User: What is the target, and where does the binder sit? The binder is a 63-residue minibinder, and these are the sequences.

Target: MRKFLMVLSLALLFSFTGCSSDNAPIERNFITTNDLISTKDLNNLISDYLKEYVGSIAGDNAKVFESHKIIGTEVDDDTILAYITSAVDSYKAKNNKAYSSTGGEFTGIVYIQKDNEQYKVIKSDFPAESNACKALFPRKLLKELESISYDWLRKDVDNQAEEYFSKNNIIIVEN

Starting binder: EFKKIRARAILTFPDGTERESQNLRIPVPAELDVTLGKEFVMDVLMSDGTYRLTVTPEEVLDV

Predicted complex (target, then binder):
């Protein structure tokens, strides 16, 4: 781990390592996301949202697993824009077998606002087509998106499902 | 037997409110004749009522 090149500092200003001064990095007069919500709380909020996003379609009896990466964030007035990529799967168990149900890969923006002392997701935008997806991202974040191992996200979800079901001798069934 | 499609969907709650979900991977019966862009409807029975899922297929996926 080297200097302070963190995802939460990518409100465009903290990625500038070209600052030659011993003073604080040059900032574009933006409030950073970490000034508003901790990285841990932001990840939990996104995780809960993604699980509900799929779970409401999959139904009451579905178990949902997710894995995501926050590629960057911006603060626009009272709204946090979280740029993410993710994998989400759900399963329905019956007779000691778990069957794949609704899932998806969601790349785009999660919009977050503070409401009565709590941060809440108010909407999301996850286009299916590549050009629409690229149009959502600030140009600098597209390079970071390309660096994300999508296979890792999918494997992480698969491992979560396997761990969960194996505790009860439930076998995940393909097809 | 099931196959998978990529779709967007609108979930209609029992009170009539709606929520859209994009870019979903949804299991459908293997024999279902899927026409891209032509929506179809499923009733979803939940503990608090019947939800309506309006599915617009965007791609048929390999198994």
């Amino acid at each position: 781990m080297r200097k302070f090149l963190m995802v939460l500092s990518l409100a465009l200003l903290f990625s500038f390592t070209g600052c030659s001064s011993d003073n604080a990095p040059i900032e574009r007069n933006f409030i950073t996301t970490n000034d508003l919500i901790s990285t841990k709380d932001l990840n939990n909020l996104i995780s809960d949202y993604l699980k509900e996003y799929v779970g409401s379609i999959a139904g009451d009896n579905a178990k949902v697993f997710e894995s995501h990466k926050i590629i960057g964030t911006e603060v626009d007035d009272d709204t946090i824009l979280a740029y993410i990529t993710s994998a989400v799967d759900s399963y329905k168990a019956k007779n000691n077998k778990a069957y794949s149900s609704t899932g998806g890969e969601f790349t785009g923006i999660v919009y977050i606002q503070k409401d009565n002392e709590q941060y809440k997701v108010i909407k999301s935008d996850f286009p299916a087509e590549s050009n629409a997806c690229k149009a959502l991202f600030p140009r600098k974040l597209l390079k970071e998106l390309e660096s994300i191992s999508y296979d890792w996200l999918r494997k992480d979800v698969d491992n979560q499902a396997e761990e969960y079901f194996s505790k009860n001798n439930i076998i995940i069934v393909e097809n | 037997e099931f196959k998978k499609i990529r779709a967007r969907a609108i979930l209609t709650f029992p009170d009539g409110t709606e929520r859209e979900s994009q870019n979903l991977r949804i299991p459908v019966p293997a024999e279902l004749d899927v026409t891209l862009g032509k929506e179809f409807v499923m009733d979803v029975l939940m503990s608090d009522g019947t939800y309506r899922l309006t599915v617009t297929p965007e791609e048929v996926l390999d198994v």

Model: The target is a putative lipoprotein from Clostridium baratii, possibly just one domain of it. The site includes a helix bearing Glu52, Tyr53, Ser56 and Ile57, the following loop with Asp60, a strand from Ser100 to Phe106, and a stretch from Asp125 to Ala128. All structures and binding effects here are computed, not measured.

User: The first round makes F2M and N23W in the binder. What happens?

Model: Phe2 has no steady target contact, while the loop residue Asn23 hydrogen-bonds to the backbone of target Glu105 and rests against Phe106 and Ala128. Predicted affinity falls sharply, so the starting design stays. Met2 makes no contact either, and Trp23 keeps only Ala128. The bulky ring may fit poorly, though the two substitutions are not separated.

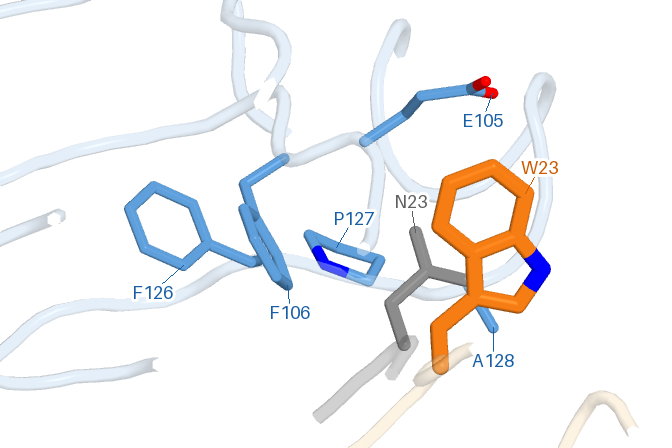
N23W near target Glu105, Phe106 and Ala128, with the old side chain gray, the new one orange and target residues blue. Throughout, dashed lines are the polar contacts of just the one model drawn; the description keeps to bonds found in a majority of the models.

User: What about M46K?

Model: Binder Met46, in a loop, lies against target Gly59 and Asp60. Predicted binding is improved, making this the best design so far. Lys46 still lies against Asp60 and adds a salt bridge to it, while binder Val44 gains contact with target Ile57. A positive charge probably suits this acidic spot better than neutral methionine.

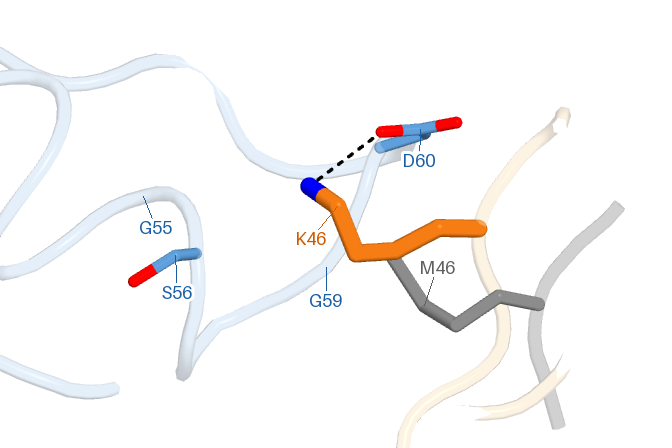
M46K beside target Gly59 and Asp60.

User: With Lys46 in place, what do N23F and V44I do?

Model: Binder Asn23 touches target Phe106 and Ala128, and Val44, on the fourth strand, touches target Ile57. Predicted affinity falls, and both are dropped. Ile44 keeps its contact, but Phe23 loses Phe106, and binder Gln22 loses its backbone hydrogen bond to target Tyr53. Another aromatic ring may be disturbing the loop, although V44I could contribute.

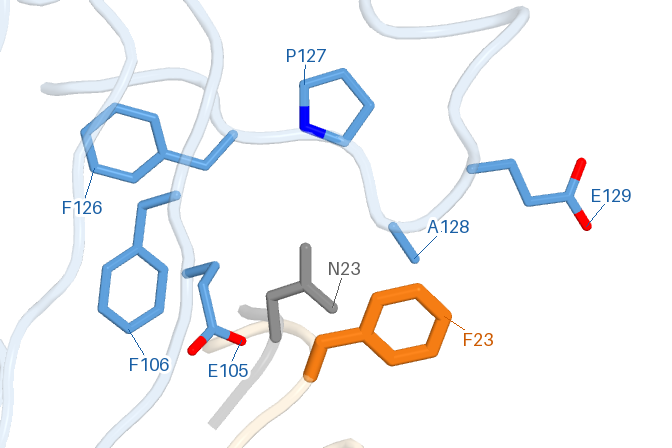
N23F near target Phe106, Phe126 and Ala128.

User: And R19F with L45K?

Model: Binder Arg19, on the second strand, forms a salt bridge with target Glu52 and hydrogen bonds with Ser56 and the Tyr53 backbone. Leu45 only grazes target Gly59 and Asp60. Predicted binding is reduced, so neither is kept. The binder shifts, with Phe19 lying against Tyr53 and Ser56 and Lys45 making no steady contact. Losing arginine's polar bonds is a plausible cause, but is not isolated.

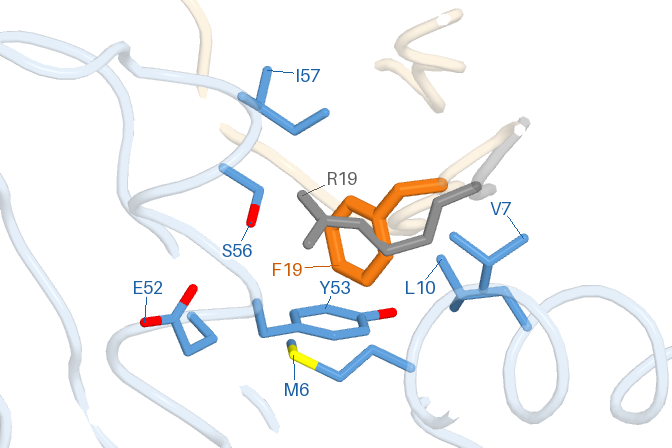
R19F near target Glu52, Tyr53 and Ser56, with the old binder laid onto the new pose.

User: How does V44L fare?

Model: Binder Val44 sits against target Ile57. Predicted binding is essentially unchanged, and valine stays. Leu44 makes the same hydrophobic contact. Binder Lys46 loses its salt bridge here without evident cost, a caution against putting too much weight on that one bond.

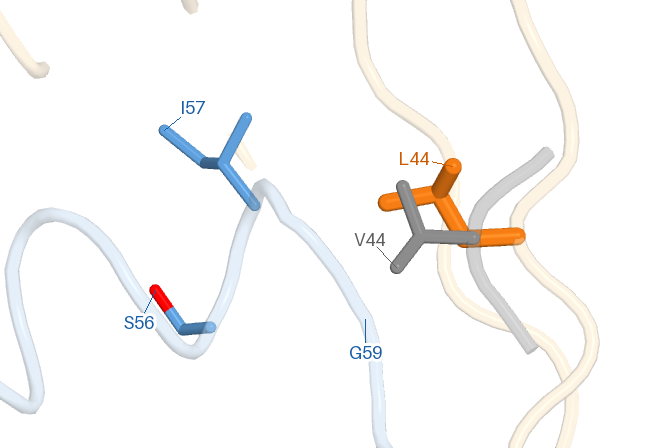
V44L beside target Ser56, Ile57 and Gly59.

User: What does V63Q do?

Model: Val63, the binder's last residue, just brushes target Asn175. Predicted affinity holds about level, so the substitution is not adopted. Gln63 has no steady contact, suggesting that this end contributes little.

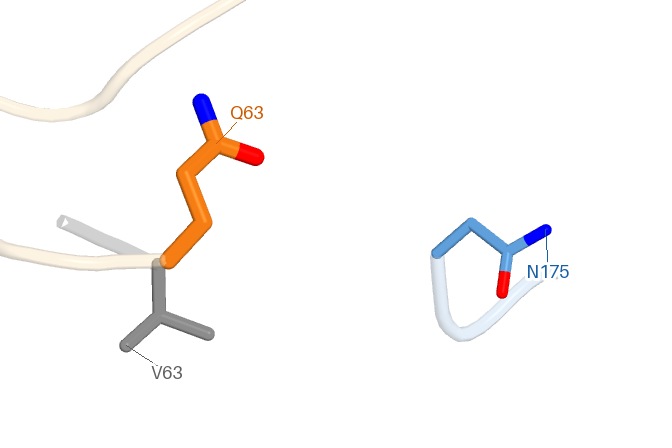
V63Q near target Asn175.

User: What about R19N together with Q22N?

Model: Binder Arg19 bonds to target Glu52, Tyr53 and Ser56. The loop residue Gln22 bonds through its backbone to Tyr53, while its side chain lies against target Phe126 and bonds to that residue's backbone. Predicted affinity falls steeply, and the pair is discarded. Asn19 makes no steady contact, Asn22 retains only the backbone bond, and binder Ser47 loses its bonds to target Asp60. Both replacements seem too short to reach their partners, but their shares of the loss are unknown.

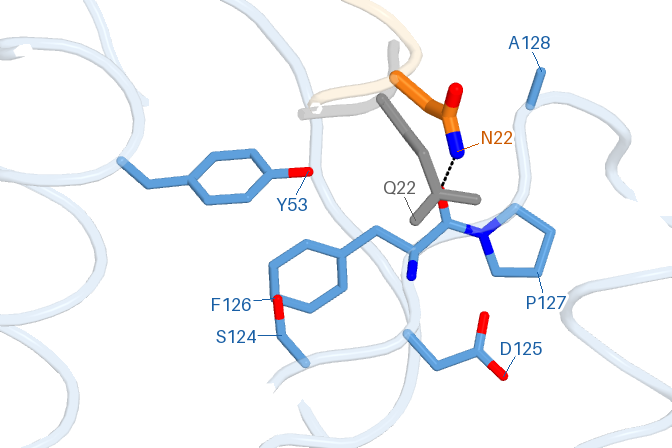
Q22N near target Tyr53, Asp125 and Phe126.

User: And L53V?

Model: Binder Leu53, on the fifth strand, touches target Ile57. Predicted binding is about the same, and leucine remains. Val53 still reaches Ile57, so a smaller hydrophobic side chain appears sufficient.

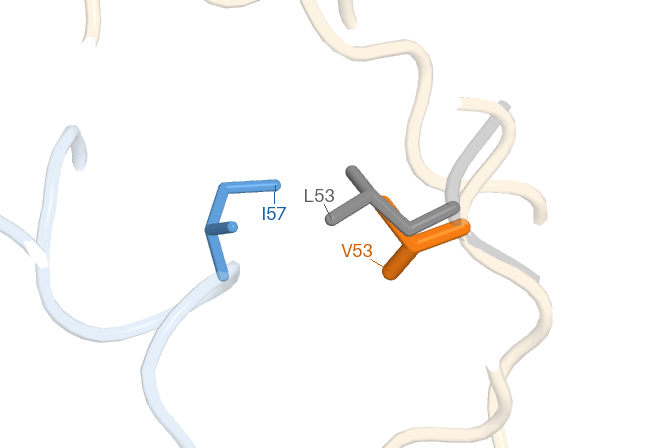
L53V beside target Ile57.

User: What happens with E58V?

Model: Binder Glu58, on that same strand, has only a glancing contact with target Ala128. Predicted binding is reduced, so glutamate stays. Val58 has no steady contact, and binder Gln22 loses its hold on target Phe126. The effect may be indirect, since the contacts at position 58 do not explain it.

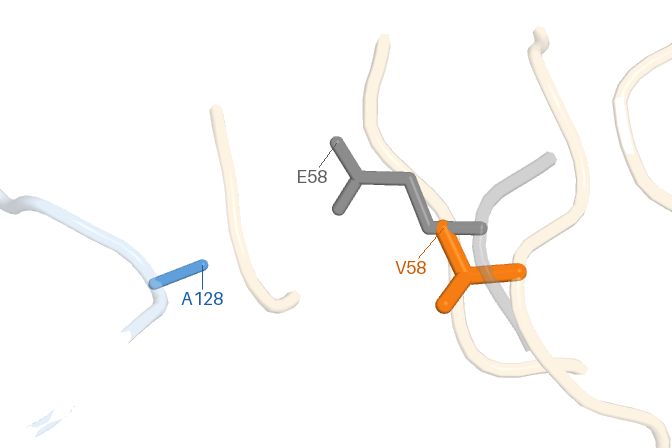
E58V near target Ala128.

User: How about K46R?

Model: Binder Lys46 lies against target Asp60 and forms a salt bridge with it. Predicted affinity hardly moves, and lysine is retained. Arg46 keeps both interactions and adds a hydrogen bond to the backbone of target Ser56, while binder Val44 loses contact with target Ile57. Either positive side chain seems to serve.

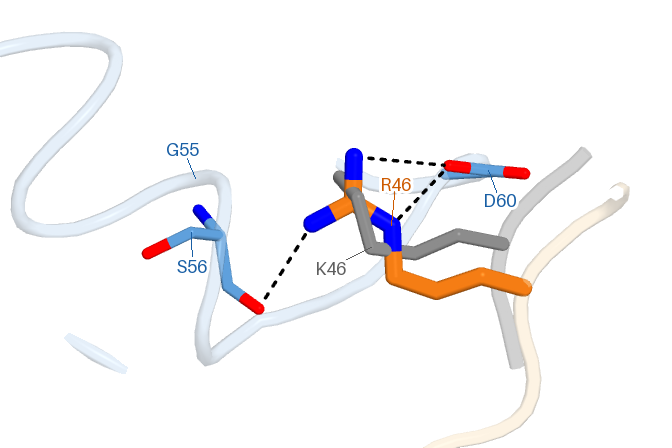
K46R with target Gly55, Ser56 and Asp60.

User: What does L24M do?

Model: Binder Leu24, on the third strand, nestles against target Ile57 and Phe106. Predicted affinity rises, and Met24 joins Lys46 in the best design so far. It keeps both contacts and also reaches target Tyr53, Val54 and Thr102. Its longer, unbranched side chain probably fits more fully into the largely hydrophobic space between the target's helix and strand.

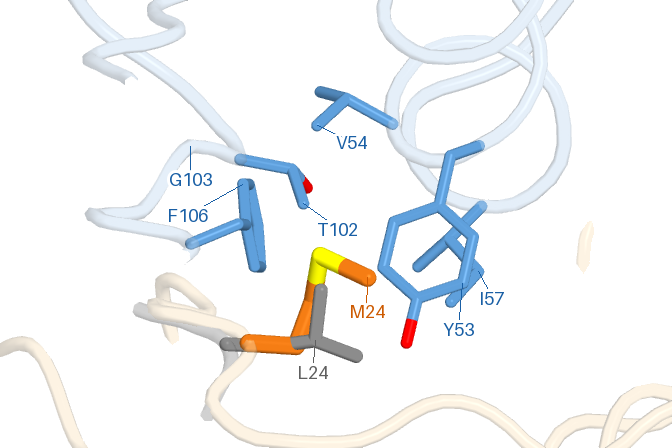
L24M among target Tyr53, Val54, Ile57, Thr102 and Phe106.

User: And N23S on that design?

Model: Binder Asn23 rests on target Phe106 and Ala128. Predicted binding is greatly reduced, so asparagine stays. Ser23 scarcely reaches either residue, and neighbouring Gln22 loses its hydrogen bonds to target Asp125 and Phe126. Taken with the aromatic variants, this suggests that asparagine's size and polar shape help seat the whole loop.

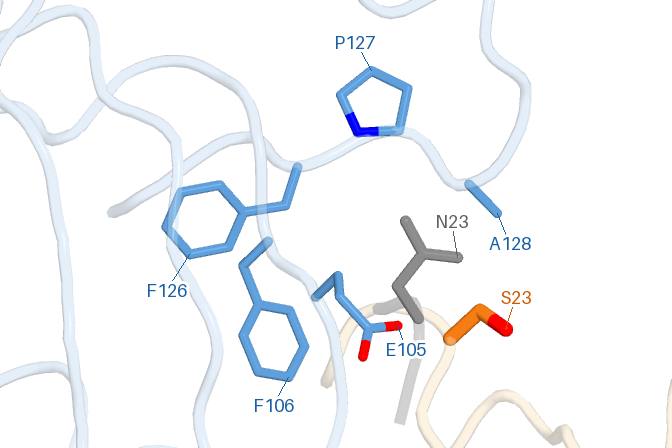
N23S near target Glu105, Phe106 and Ala128.

User: What does V44L do now that Met24 is present?

Model: Here binder Val44 only skims target Ser56, Ile57 and Gly59. Predicted binding is again much the same, and valine remains. Leu44 makes firmer contact with Ile57, but that apparently adds little.

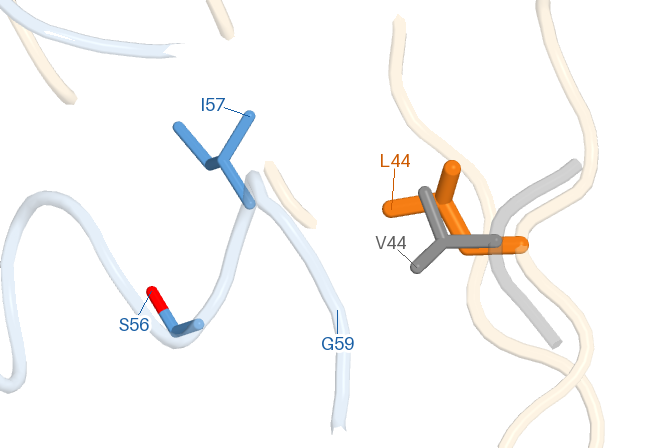
V44L near target Ser56, Ile57 and Gly59.

User: What about A9L with M24L?

Model: Binder Ala9, on the first strand, grazes target Ile57, while Met24 touches Tyr53, Val54, Ile57, Thr102 and Phe106. Predicted affinity falls, and neither is carried forward. Leu9 gains contact with Ile57, but Leu24 keeps only Tyr53 and Phe106. Giving up methionine is the likely cost, given its earlier gain on its own, while the effect of A9L remains unknown.

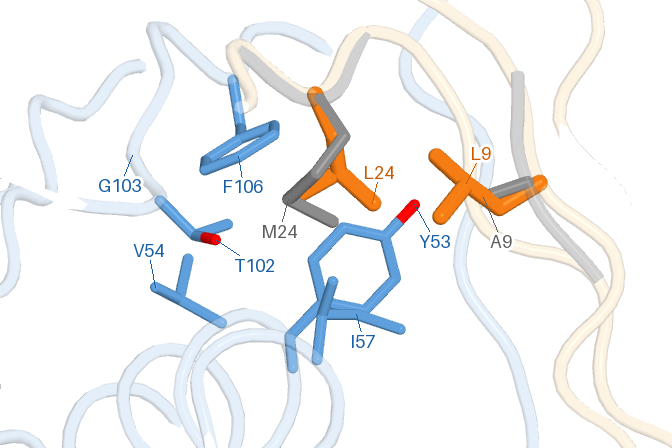
M24L and A9L near target Tyr53, Val54, Ile57 and Phe106.

User: How does L11V turn out?

Model: Binder Leu11, also on the first strand, leans on target Ser56. Predicted binding is effectively unchanged, so leucine stays. Val11 touches target Ile57 instead, which looks like an even trade along the helix.

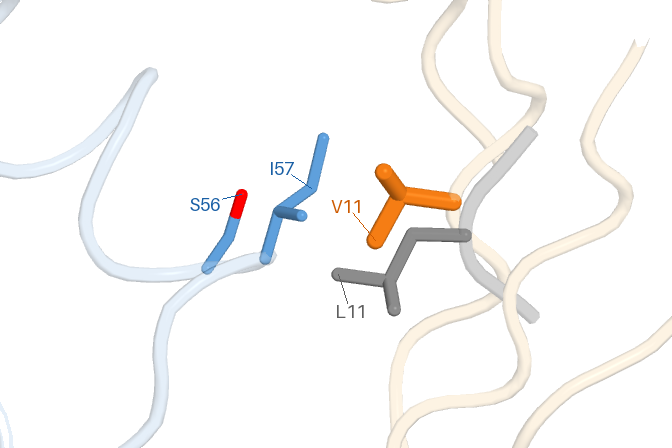
L11V beside target Ser56 and Ile57.

User: And S21L with Y51R?

Model: Binder Ser21, on the second strand, touches target Tyr53, and Tyr51, on the fifth, has no steady contact. Predicted binding is improved, and both enter the best design so far. Leu21 offers the Tyr53 ring more hydrophobic surface, and Arg51 hydrogen-bonds to the backbone of target Ser56. Binder Leu11, Ile26 and Val44 also gain contact with target Ile57, although Arg19 loses its bond to Ser56. Either substitution, or both, could explain the gain.

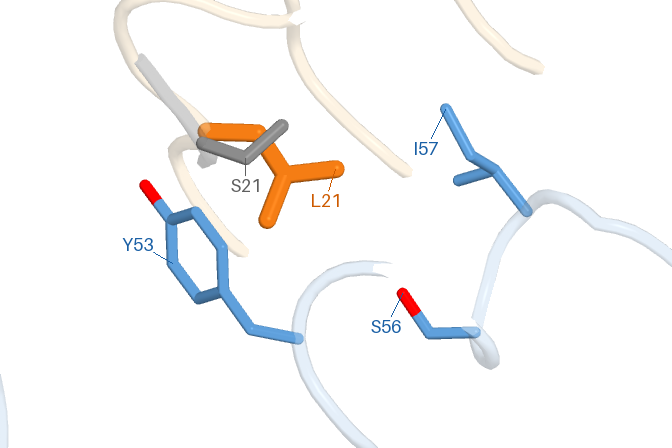
S21L near target Tyr53, Ser56 and Ile57.

User: What happens with Q22I?

Model: Binder Gln22 lies against target Asp125 and Phe126 and hydrogen-bonds to both, besides its backbone bond to Tyr53. Predicted affinity falls a long way, so glutamine stays. Ile22 keeps only the backbone bond, as Asn22 does. The position seems to need both reach and a polar tip: isoleucine lacks the amide, and asparagine holds it too close to the backbone.

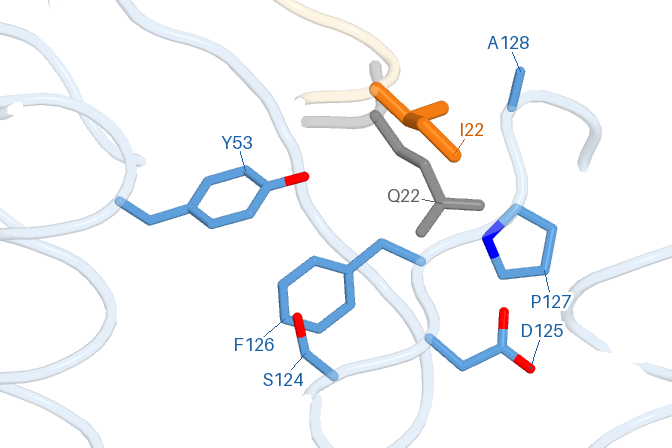
Q22I near target Tyr53, Asp125 and Phe126.

User: And T35I?

Model: Binder Thr35 sits in a loop with no steady target contact. Predicted binding shows no real change, and threonine is kept. Ile35 makes no contact either, as expected away from the interface.

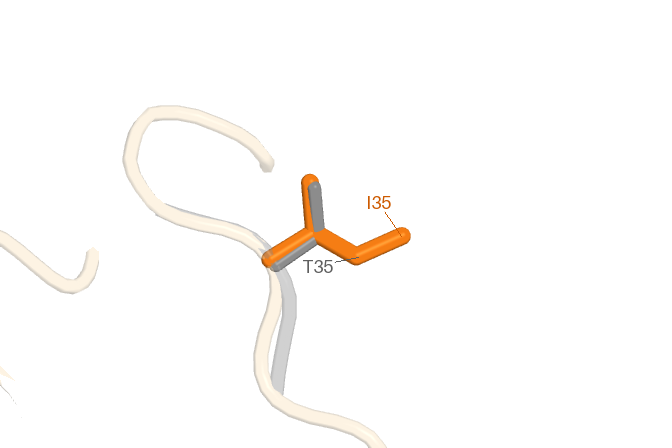
T35I, with no target residue close enough to be drawn.

User: What does R25H do?

Model: Binder Arg25, on the third strand, forms a salt bridge with target Asp89, lies along Gly103 and Gly104, and shares a backbone hydrogen bond with Gly103. It is also near the like-charged target Arg154. Predicted affinity stays about level, and arginine remains. His25 keeps the backbone bond and both glycine contacts, and adds contact with target Glu105. Relief from repulsion may offset the lost salt bridge, or the backbone pairing may simply matter more.

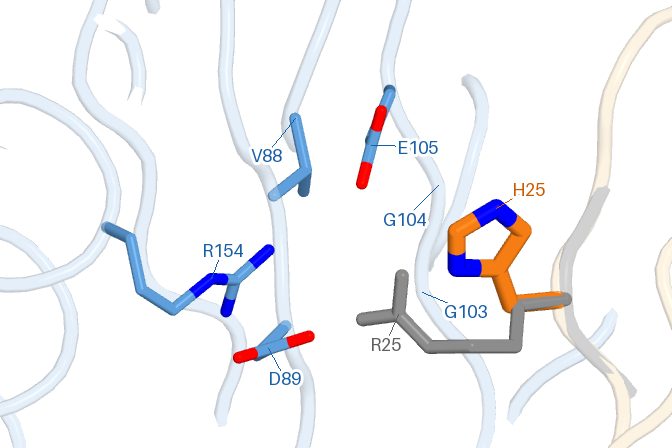
R25H with target Asp89, Gly103, Gly104, Glu105 and Arg154.

User: Which design is best overall?

Model: It is the one carrying S21L, L24M, M46K and Y51R. Its predicted binding is greatly improved over the start, and its interface is modelled with confidence.

Final binder: EFKKIRARAILTFPDGTERELQNMRIPVPAELDVTLGKEFVMDVLKSDGTRRLTVTPEEVLDV

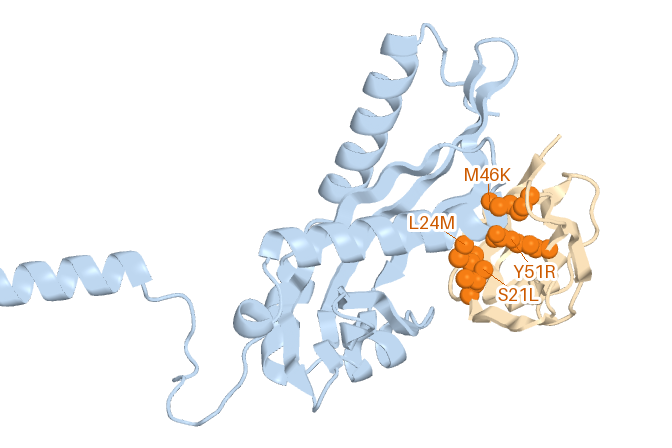
The whole final complex, with the target pale blue, the binder pale orange and the side chains that differ from the start as orange spheres.

User: So what does this target want from a binder?

Model: The predictions favor a precise polar loop beside a hydrophobic contact. Binder Gln22 reaches target Asp125 and Phe126, Asn23 fits against Glu105, Phe106 and Ala128, and Met24 fills the space by Tyr53, Val54, Ile57 and Phe106 better than leucine.

Around these, they favor lysine or arginine at binder position 46, facing target Asp60. Leu21 against target Tyr53 and Arg51 by the Ser56 backbone are supported as a pair. Arg19 facing target Glu52 looks worth keeping, though it is never changed alone. Binder positions 11, 44 and 53 accept valine or leucine near target Ile57, and position 25 pairs with the target's strand as either arginine or histidine.

The predictions argue against shortening Gln22 or making it hydrophobic, against serine or aromatic rings at binder position 23, and against valine in place of Glu58.